How can a small protein cover a site that mixes oily side chains with charged ones? Shielding hydrocarbon from water is favorable, but burying a charge without a partner is costly. The target here, a VOC domain-containing protein from Actinoplanes sp. TBRC 11911, presents this mixture across strands, loops and a helix to a 90-residue helical minibinder.

Target sequence: MQILRTLVRIVVDSLDDSLPLFEDLTDTTGIRFPYREWQIGIAQDFLLVQIPAGTGPAWVIQALCVVDELSETLQTLTDGGAEILRGPTDVPSGRNIIARHSDGMVIEYLLPNADMAKLLQTAG

Starting binder: SLELLIEVLKIALKMLEKAEENDPQFEDLYEFFKDKLEEVKEELEEEEAAGGGAEEEEEEEEEEEEAEEEAQREARMYIIMLLIISTFFN

Predicted starting complex, target first:
């Protein structure tokens, strides 16, 4: 089992205020798009999410880890004392597990399906 | 290239079509990618008709390189969007 990629998710009060810092830190031009009631900004591997006040979910995923195998990932998580909040579940990009670690961090572990794996190899 | 972007968008639609069958919350995103694919296909057709075979090569090579970099950036954006949207909860 290997973690192939880690994306950091950061909830921000204002994308307009926060995205430029991450663009500067990563030396990239960021991308911005709306999704439902959220405003999303991306700079390299930083995923900034602006959520309307008072509407946030019960827990916020702080990182997304792309893995190459899910059964060993699940075993490692449970052996390490993590609480499985969701999954294994089929999602559009593959199959995931969402876990709360003993320190309180909530992390998504995603095994990409064939289509998503092809996209990751194609453009990366 | 616009062909790379079309390939990425076609795979994105395939993924979202399956998701939409089971969960209507992905319908707006499916339509977004569908509209974008049509836009990029029209852009490719215009590029092939207007410039690909008839224009002077040096200027088109520089513009083609800039367009390729932009298409790569856009394709990567769509890939990251597909990675993160399945985990948002209402």
């Amino acid at each position: 089992m290997q973690i192939l990629r880690t994306l950091v998710r950061i909830v921000v009060d204002s994308l307009d205020d926060s995205l430029p810092l991450f663009e500067d830190l990563t030396d990239t031009t960021g991308i911005r798009f709306p999704y439902r009631e959220w405003q999303i900004g991306i700079a390299q591997d930083f995923l900034l999410v602006q959520i309307p006040a008072g509407t946030g979910p019960a827990w916020v995923i702080q990182a997304l880890c792309v893995v190459d195998e899910l059964s060993e990932t699940l075993q490692t998580l449970t052996d390490g004392g993590a609480e499985i909040l969701r999954g294994p579940t089929d999602v559009p990009s593959g199959r995931n597990i969402i876990a709360r670690h003993s320190d309180g961090m909530v992390i998504e572990y995603l095994l990409p399906n064939a289509d998503m794996a092809k996209l990751l190899q194609t453009a990366g | 290239s616009l062909e790379l972007l079309i390939e990425v968008l076609k795979i994105a639609l395939k993924m979202l079509e399956k998701a939409e069958e089971n969960d209507p919350q992905f319908e707006d995103l499916y339509e977004f990618f569908k509209d974008k694919l049509e836009e990029v296909k029209e852009e490719l057709e215009e590029e092939e008709a207007a410039g690909g075979g008839a224009e002077e090569e040096e200027e088109e090579e520089e513009e083609e390189e800039e367009a390729e970099e932009e298409a790569q950036r856009e394709a990567r954006m769509y890939i990251i969007m597909l990675l993160i949207i399945s985990t948002f909860f209402n």

All structures and binding changes here are computed predictions, not experimental observations. Each design is compared with its parent, the best design so far. Residues belong to the binder unless identified as the target's.

## Design 1

Which better describes p.Glu70Asn: a stronger binder than the parent, or a weaker one?

Prediction: Neither; it binds equivalently, and the parent stays. Position 70, in helix 3, makes no lasting target contact whether charged or neutral.

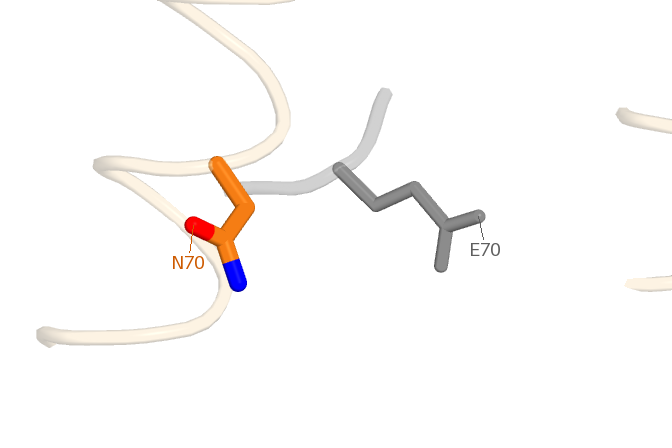
Close-up of p.Glu70Asn, old side chain gray and new orange, with no target residue (blue elsewhere) near enough to draw. Dashes in these pictures mark polar contacts in a single prediction; the text counts only contacts that most of the models share.

## Design 2

If p.Val8Leu/p.Phe89Tyr is made, would you expect a stronger or weaker binder?

Prediction: Weaker, so both are dropped. Leu8, in helix 1, meets target Leu119 as valine does. Loop residue 89 goes from grazing target Arg86 to resting on target Val91 and Pro92. These contacts do not explain the loss.

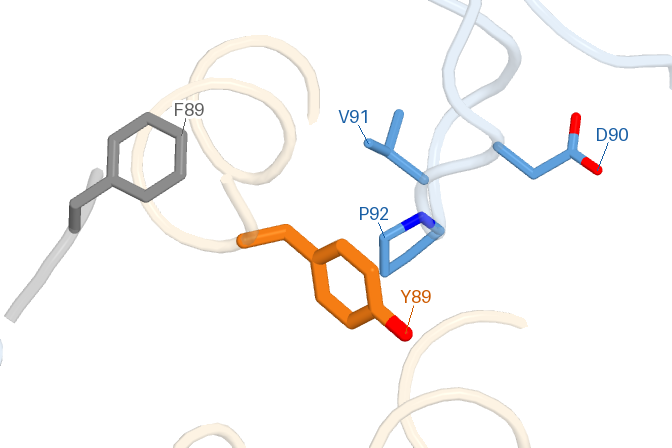
p.Phe89Tyr with target Asp90, Val91 and Pro92, the old binder overlaid on the new pose.

## Design 3

Does p.Lys14Glu sacrifice predicted binding strength?

Prediction: No, strength is preserved, and the parent stays. This helix 1 reversal replaces a salt bridge to target Asp115 with neighboring negative charges. Lys18 takes over the bridge, which may compensate.

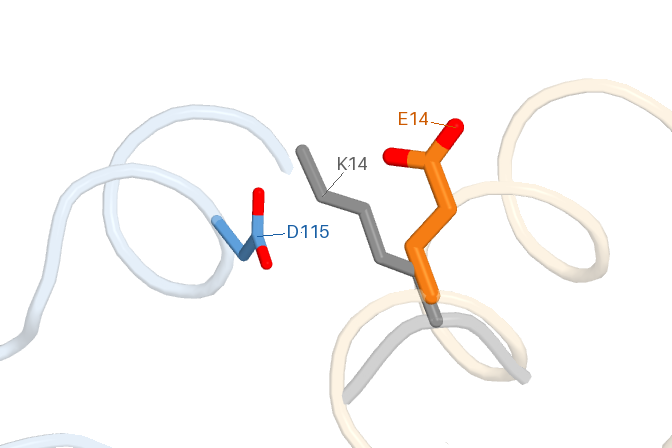
p.Lys14Glu beside target Asp115.

## Design 4

Is p.Glu69Gln better described as a stronger or a weaker binder than the parent?

Prediction: Neither, and it is not kept. At this helix 3 position, neither acid nor amide steadily engages the target.

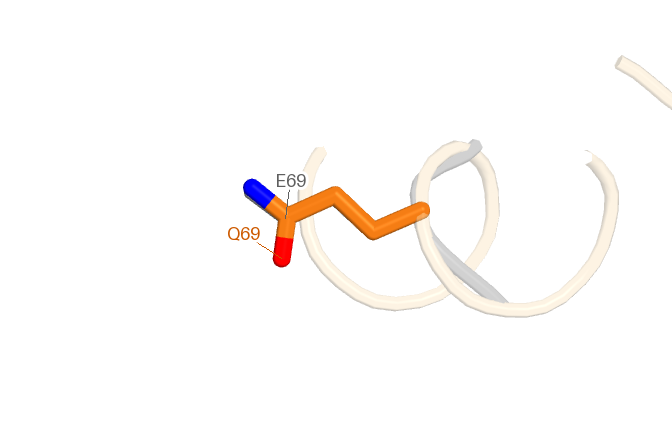
p.Glu69Gln, the old binder overlaid on the new pose, with no target residue nearby.

## Design 5

With p.Ile80Lys/p.Phe88Trp/p.Phe89Trp, would you expect stronger or weaker binding?

Prediction: Stronger, and this becomes the parent. In helix 3, Lys80 keeps isoleucine's contact with target Ile42, reaches target Leu7, hydrogen-bonds to the target's Gln44 backbone and forms a salt bridge with target Asp45. Lysine's hydrocarbon stem and charged tip plausibly suit an oily patch with a polar rim.

In the terminal loop, Trp88 retains target Trp38 but trades target Arg9, Tyr35 and Ile40 for target Val49 and a backbone hydrogen bond to target Arg36. Residue 89, previously brushing target Arg86, now leans on target Val91. No single substitution can claim the gain.

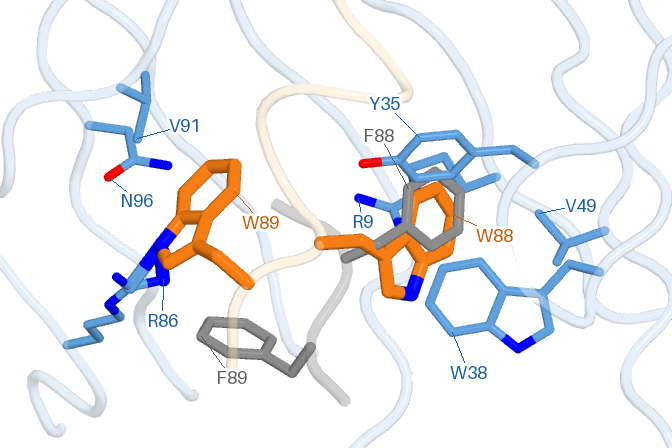
p.Phe88Trp/p.Phe89Trp among target Arg9, Tyr35, Trp38, Val49, Arg86, Val91 and Asn96.

## Design 6

Does p.Lys80Ala/p.Met81Ser/p.Trp88Phe sacrifice modelled binding strength?

Prediction: Yes, so the parent stays. Ala80 keeps only target Ile42, losing lysine's polar bonds. Neighboring Ser81 holds target Phe33 but loses target Ile31, while Phe88 exchanges target Val49 for target Tyr35 and Ile40. The shortened helix 3 side chains may be responsible, though their effect is not isolated.

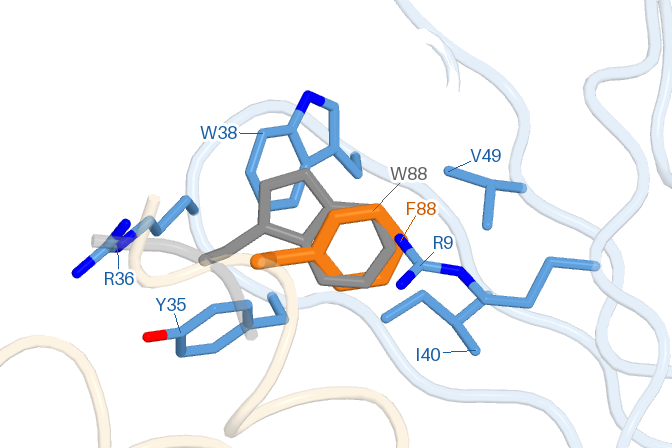
p.Trp88Phe with target Tyr35, Arg36, Trp38, Ile40 and Val49.

## Design 7

On the current parent, does p.Glu69Gln give a stronger binder or a weaker one?

Prediction: Neither; binding is equivalent, and glutamate stays. Position 69 still has no stable partner on the target.

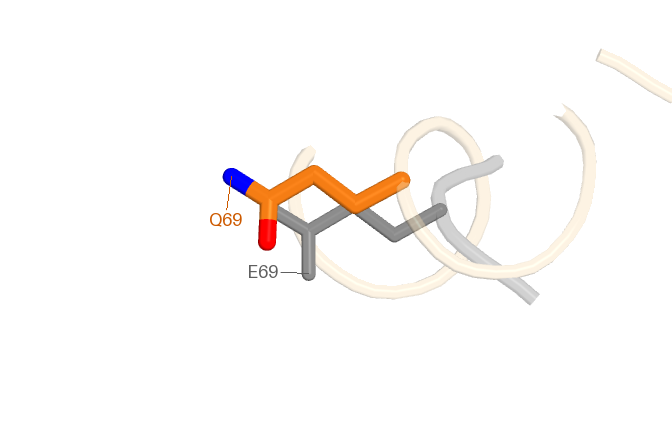
p.Glu69Gln, with no target residue within drawing range.

## Design 8

If p.Gln72Arg is made, would you expect a stronger or weaker binder?

Prediction: Stronger, and it is carried forward. Gln72, in helix 3, only skims target Thr122 and Ala123, whereas arginine hydrogen-bonds to their backbones. Arg76 also gains a bond to the target's Gly124 backbone while losing some packing. Arginine's long, positive side chain probably suits the free carbonyls at the end of this target helix.

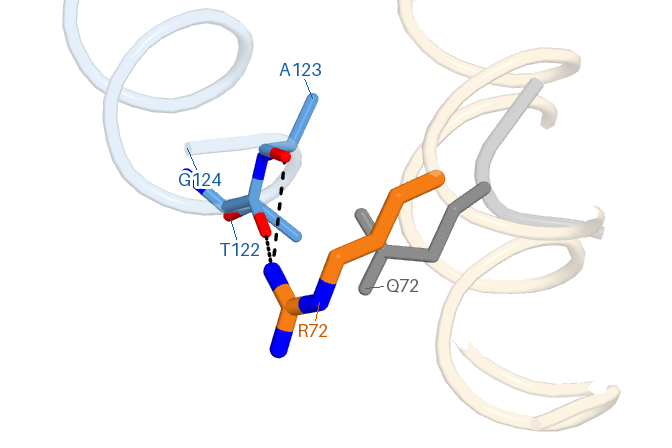
p.Gln72Arg near target Thr122, Ala123 and Gly124.

## Design 9

Does p.Leu83Gln/p.Trp88Phe cost predicted binding strength?

Prediction: Yes, and neither is kept. Leu83, in helix 3, lies against target Leu64 and Met116; glutamine meets target Leu110 and Met116. Phe88 still touches target Trp38 but loses the backbone bond to target Arg36. An amide among oily residues is probably unfavorable, although either substitution could contribute.

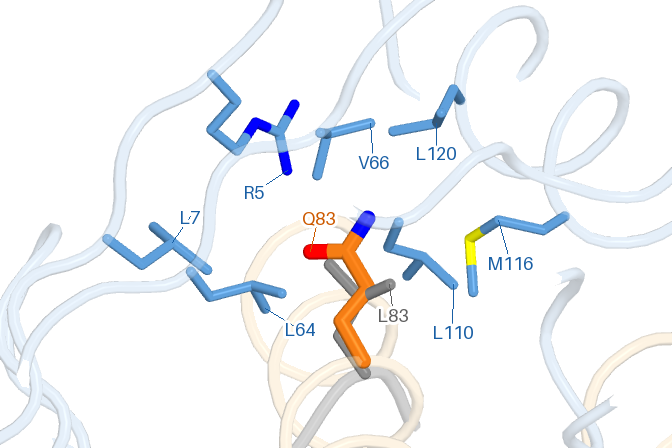
p.Leu83Gln amid target Leu7, Leu64, Val66, Leu110, Met116 and Leu120.

## Design 10

Which better describes p.Met77Ile/p.Ser86Phe: stronger than the parent, or weaker?

Prediction: Stronger, making it the new parent. Both positions lie in helix 3. Ile77 retains target Ile31 while releasing target Gly30 and Ile42. Ser86 touches target Val91 and hydrogen-bonds to target Ser93; phenylalanine instead covers target Pro92 and Ser93. An aromatic ring against proline may outweigh the lost bonds, but the substitutions are not tested separately.

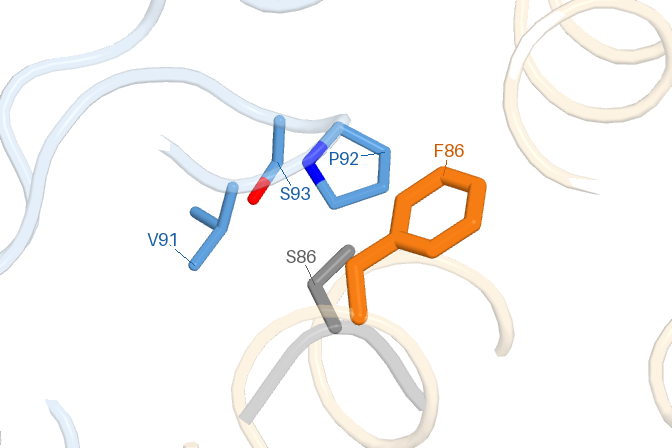
p.Ser86Phe beside target Val91, Pro92 and Ser93.

## Design 11

Would you expect p.Asn90Gln to bind more strongly or more weakly?

Prediction: Neither; it is comparable, and the parent stays. The binder's last residue only grazes target Arg86, and the longer amide adds just a glancing contact with target Asp90.

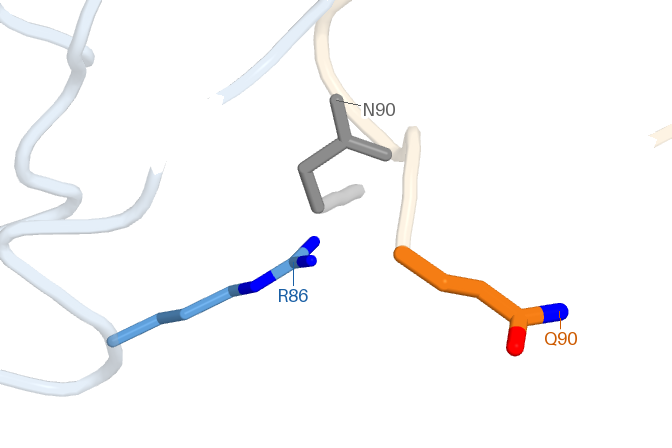
p.Asn90Gln near target Arg86, the old binder overlaid on the new pose.

## Design 12

Does p.Ile79Leu/p.Leu82Thr sacrifice computed binding strength?

Prediction: No, strength holds, though neither is adopted. In helix 3, Leu79 keeps target Leu119 and Leu120 and adds target Ala123, while residue 82 shifts from target Met116 to target Leu119. Arg76 loses its bonds to the target backbone, perhaps offset by new helix 1 contacts.

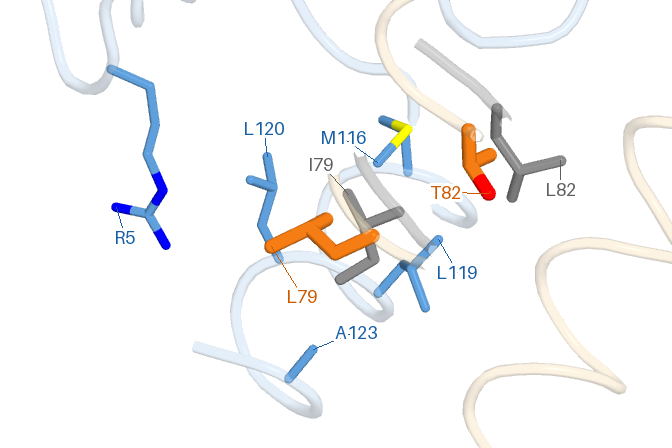
p.Ile79Leu/p.Leu82Thr with target Arg5, Met116, Leu119, Leu120 and Ala123.

## Design 13

Is p.Leu4Met/p.Ile11Val/p.Phe86Leu a stronger binder than the parent, or a weaker one?

Prediction: A weaker one, so the parent stays. In helix 1, residue 4 still meets target Thr122, but the shorter Val11 loses target Lys118. Leu86 keeps target Pro92 and replaces packing against target Ser93 with a backbone hydrogen bond. Thr87 also loses its bond to target Arg9. Reduced coverage may matter, but the cause is not isolated.

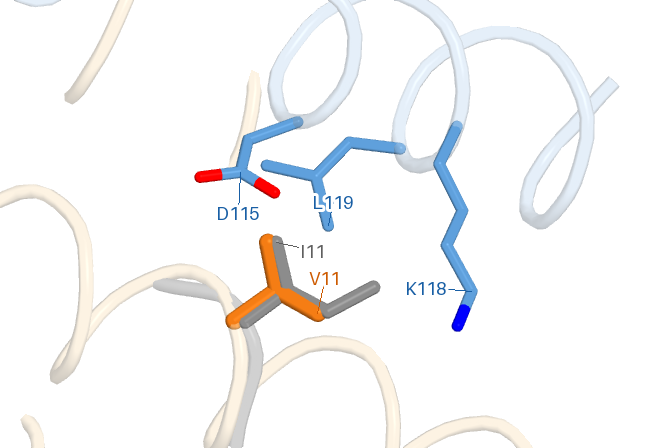
p.Ile11Val beside target Asp115, Lys118 and Leu119.

## Design 14

If p.Ala75Asn is made, would you expect stronger or weaker binding?

Prediction: Far weaker, and alanine stays. Ala75, in helix 3, lightly touches target Ala123, while asparagine finds no steady partner. Among other shifts, Arg76 loses its bond to target Gly124 and Leu82 leaves target Met116. A larger side chain may disturb how the helix sits.

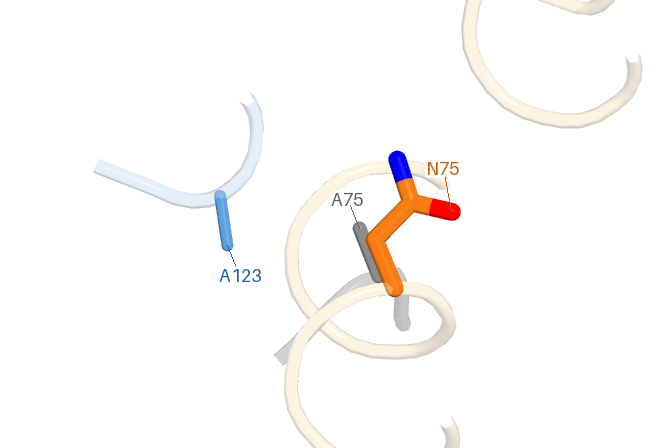
p.Ala75Asn near target Ala123.

## Design 15

Does p.Glu69Gln/p.Ala75Val give up predicted binding strength?

Prediction: Yes, and both are dropped. Residue 69 remains unengaged. Val75 presses more fully against target Ala123 than alanine does, yet Arg76 again loses its bond to target Gly124. Because p.Glu69Gln is neutral on earlier parents, valine is the likelier cause, consistent with limited room at position 75.

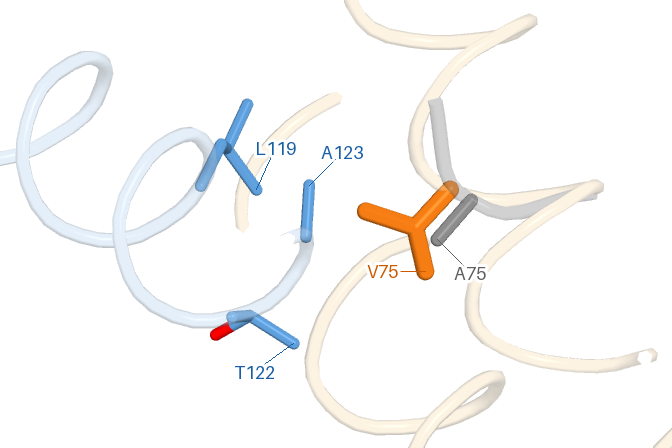
p.Ala75Val with target Leu119, Thr122 and Ala123.

## Design 16

Which better describes p.Asn90Met: a stronger binder or a weaker one?

Prediction: Neither; it matches the parent, which stays. Like asparagine, methionine merely brushes target Arg86, and its added contacts with target Arg36 and Trp59 are similarly faint.

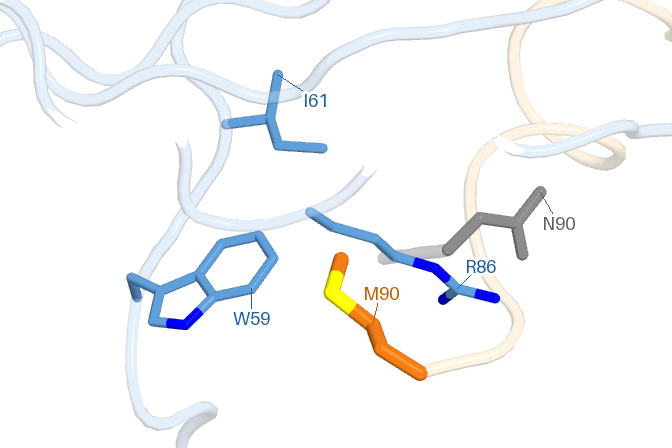
p.Asn90Met near target Trp59, Ile61 and Arg86.

## Design 17

With p.Ile11Trp/p.Phe86Gln/p.Trp89Val, would you expect a stronger or weaker binder?

Prediction: Far weaker, so none is kept. Trp11 leaves target Asp115 and Lys118 for target Pro92, Ser93 and Met116, and Lys14 loses its salt bridge. Gln86 adds hydrogen bonds to target Ser93, while Val89 loses the backbone bond to target Arg86. Tryptophan's bulk may displace helix 1, though removing the rings at 86 and 89 could also hurt.

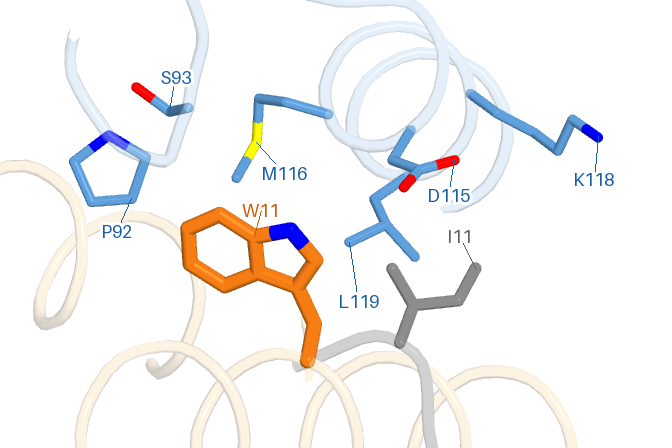
p.Ile11Trp among target Pro92, Ser93, Asp115, Met116, Lys118 and Leu119.

## Design 18

Does p.Val8Ser/p.Arg72Phe/p.Thr87Asn sacrifice modelled binding strength?

Prediction: Yes, a great deal, and the parent stays. Ser8 swaps packing against target Leu119 and Thr122 for a hydrogen bond to the latter. Arg72 only skims target Thr122 and Ala123 in this parent, and phenylalanine skims just the threonine. In helix 3, Asn87 keeps threonine's bond to target Glu108 and touches target Val91, but loses the bond to target Arg9. Any of these substitutions could contribute.

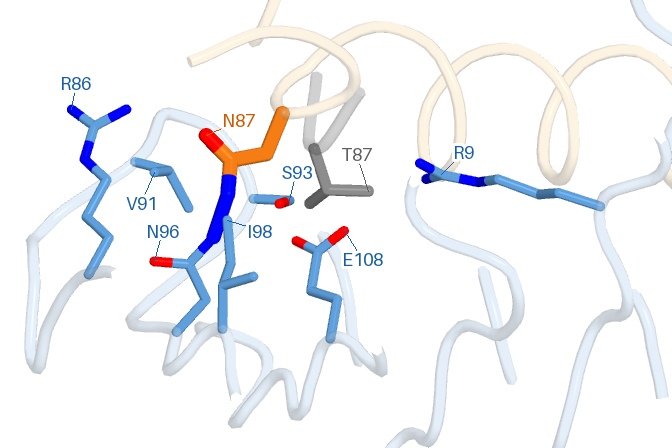
p.Thr87Asn with target Arg9, Val91, Asn96 and Glu108.

## What the target wants

Design 10 is the best overall, with a confidently modelled interface and far stronger predicted binding than the start. It carries p.Gln72Arg/p.Met77Ile/p.Ile80Lys/p.Ser86Phe/p.Phe88Trp/p.Phe89Trp.

Final binder: SLELLIEVLKIALKMLEKAEENDPQFEDLYEFFKDKLEEVKEELEEEEAAGGGAEEEEEEEEEEEEAEEEARREARIYIKMLLIIFTWWN

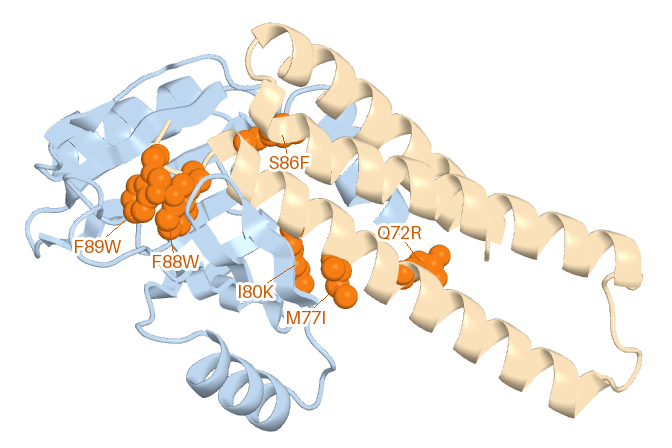
The final complex, target pale blue and binder pale orange, with side chains that differ from the start as orange spheres.

The predictions favor a hydrophobic face on helix 3. Ile77, Met81, Ile84 and Ile85 cover the target's strands, while Ile79, Leu82 and Leu83 meet its helix, joined by Val8 and Ile11 from helix 1. They also favor aromatic residues near the binder's end: Phe86 against target Pro92, Trp88 against target Trp38, and Trp89, although each arrives alongside other substitutions.

Polar target groups are best met by matching partners: Lys80 for target Asp45, Thr87 for target Arg9 and Glu108, and arginines at 72 and 76 near the end of the target helix. Only p.Gln72Arg improves predicted binding as a lone substitution, though its hydrogen bonds do not persist in the final model.

The substitutions tried at 14, 69, 70 and 90 make little predicted difference. The models disfavor enlarging Ala75 and, less certainly because the changes come in groups, resizing Ile11, shortening Lys80 or Met81, or putting polar side chains at 8 or 83.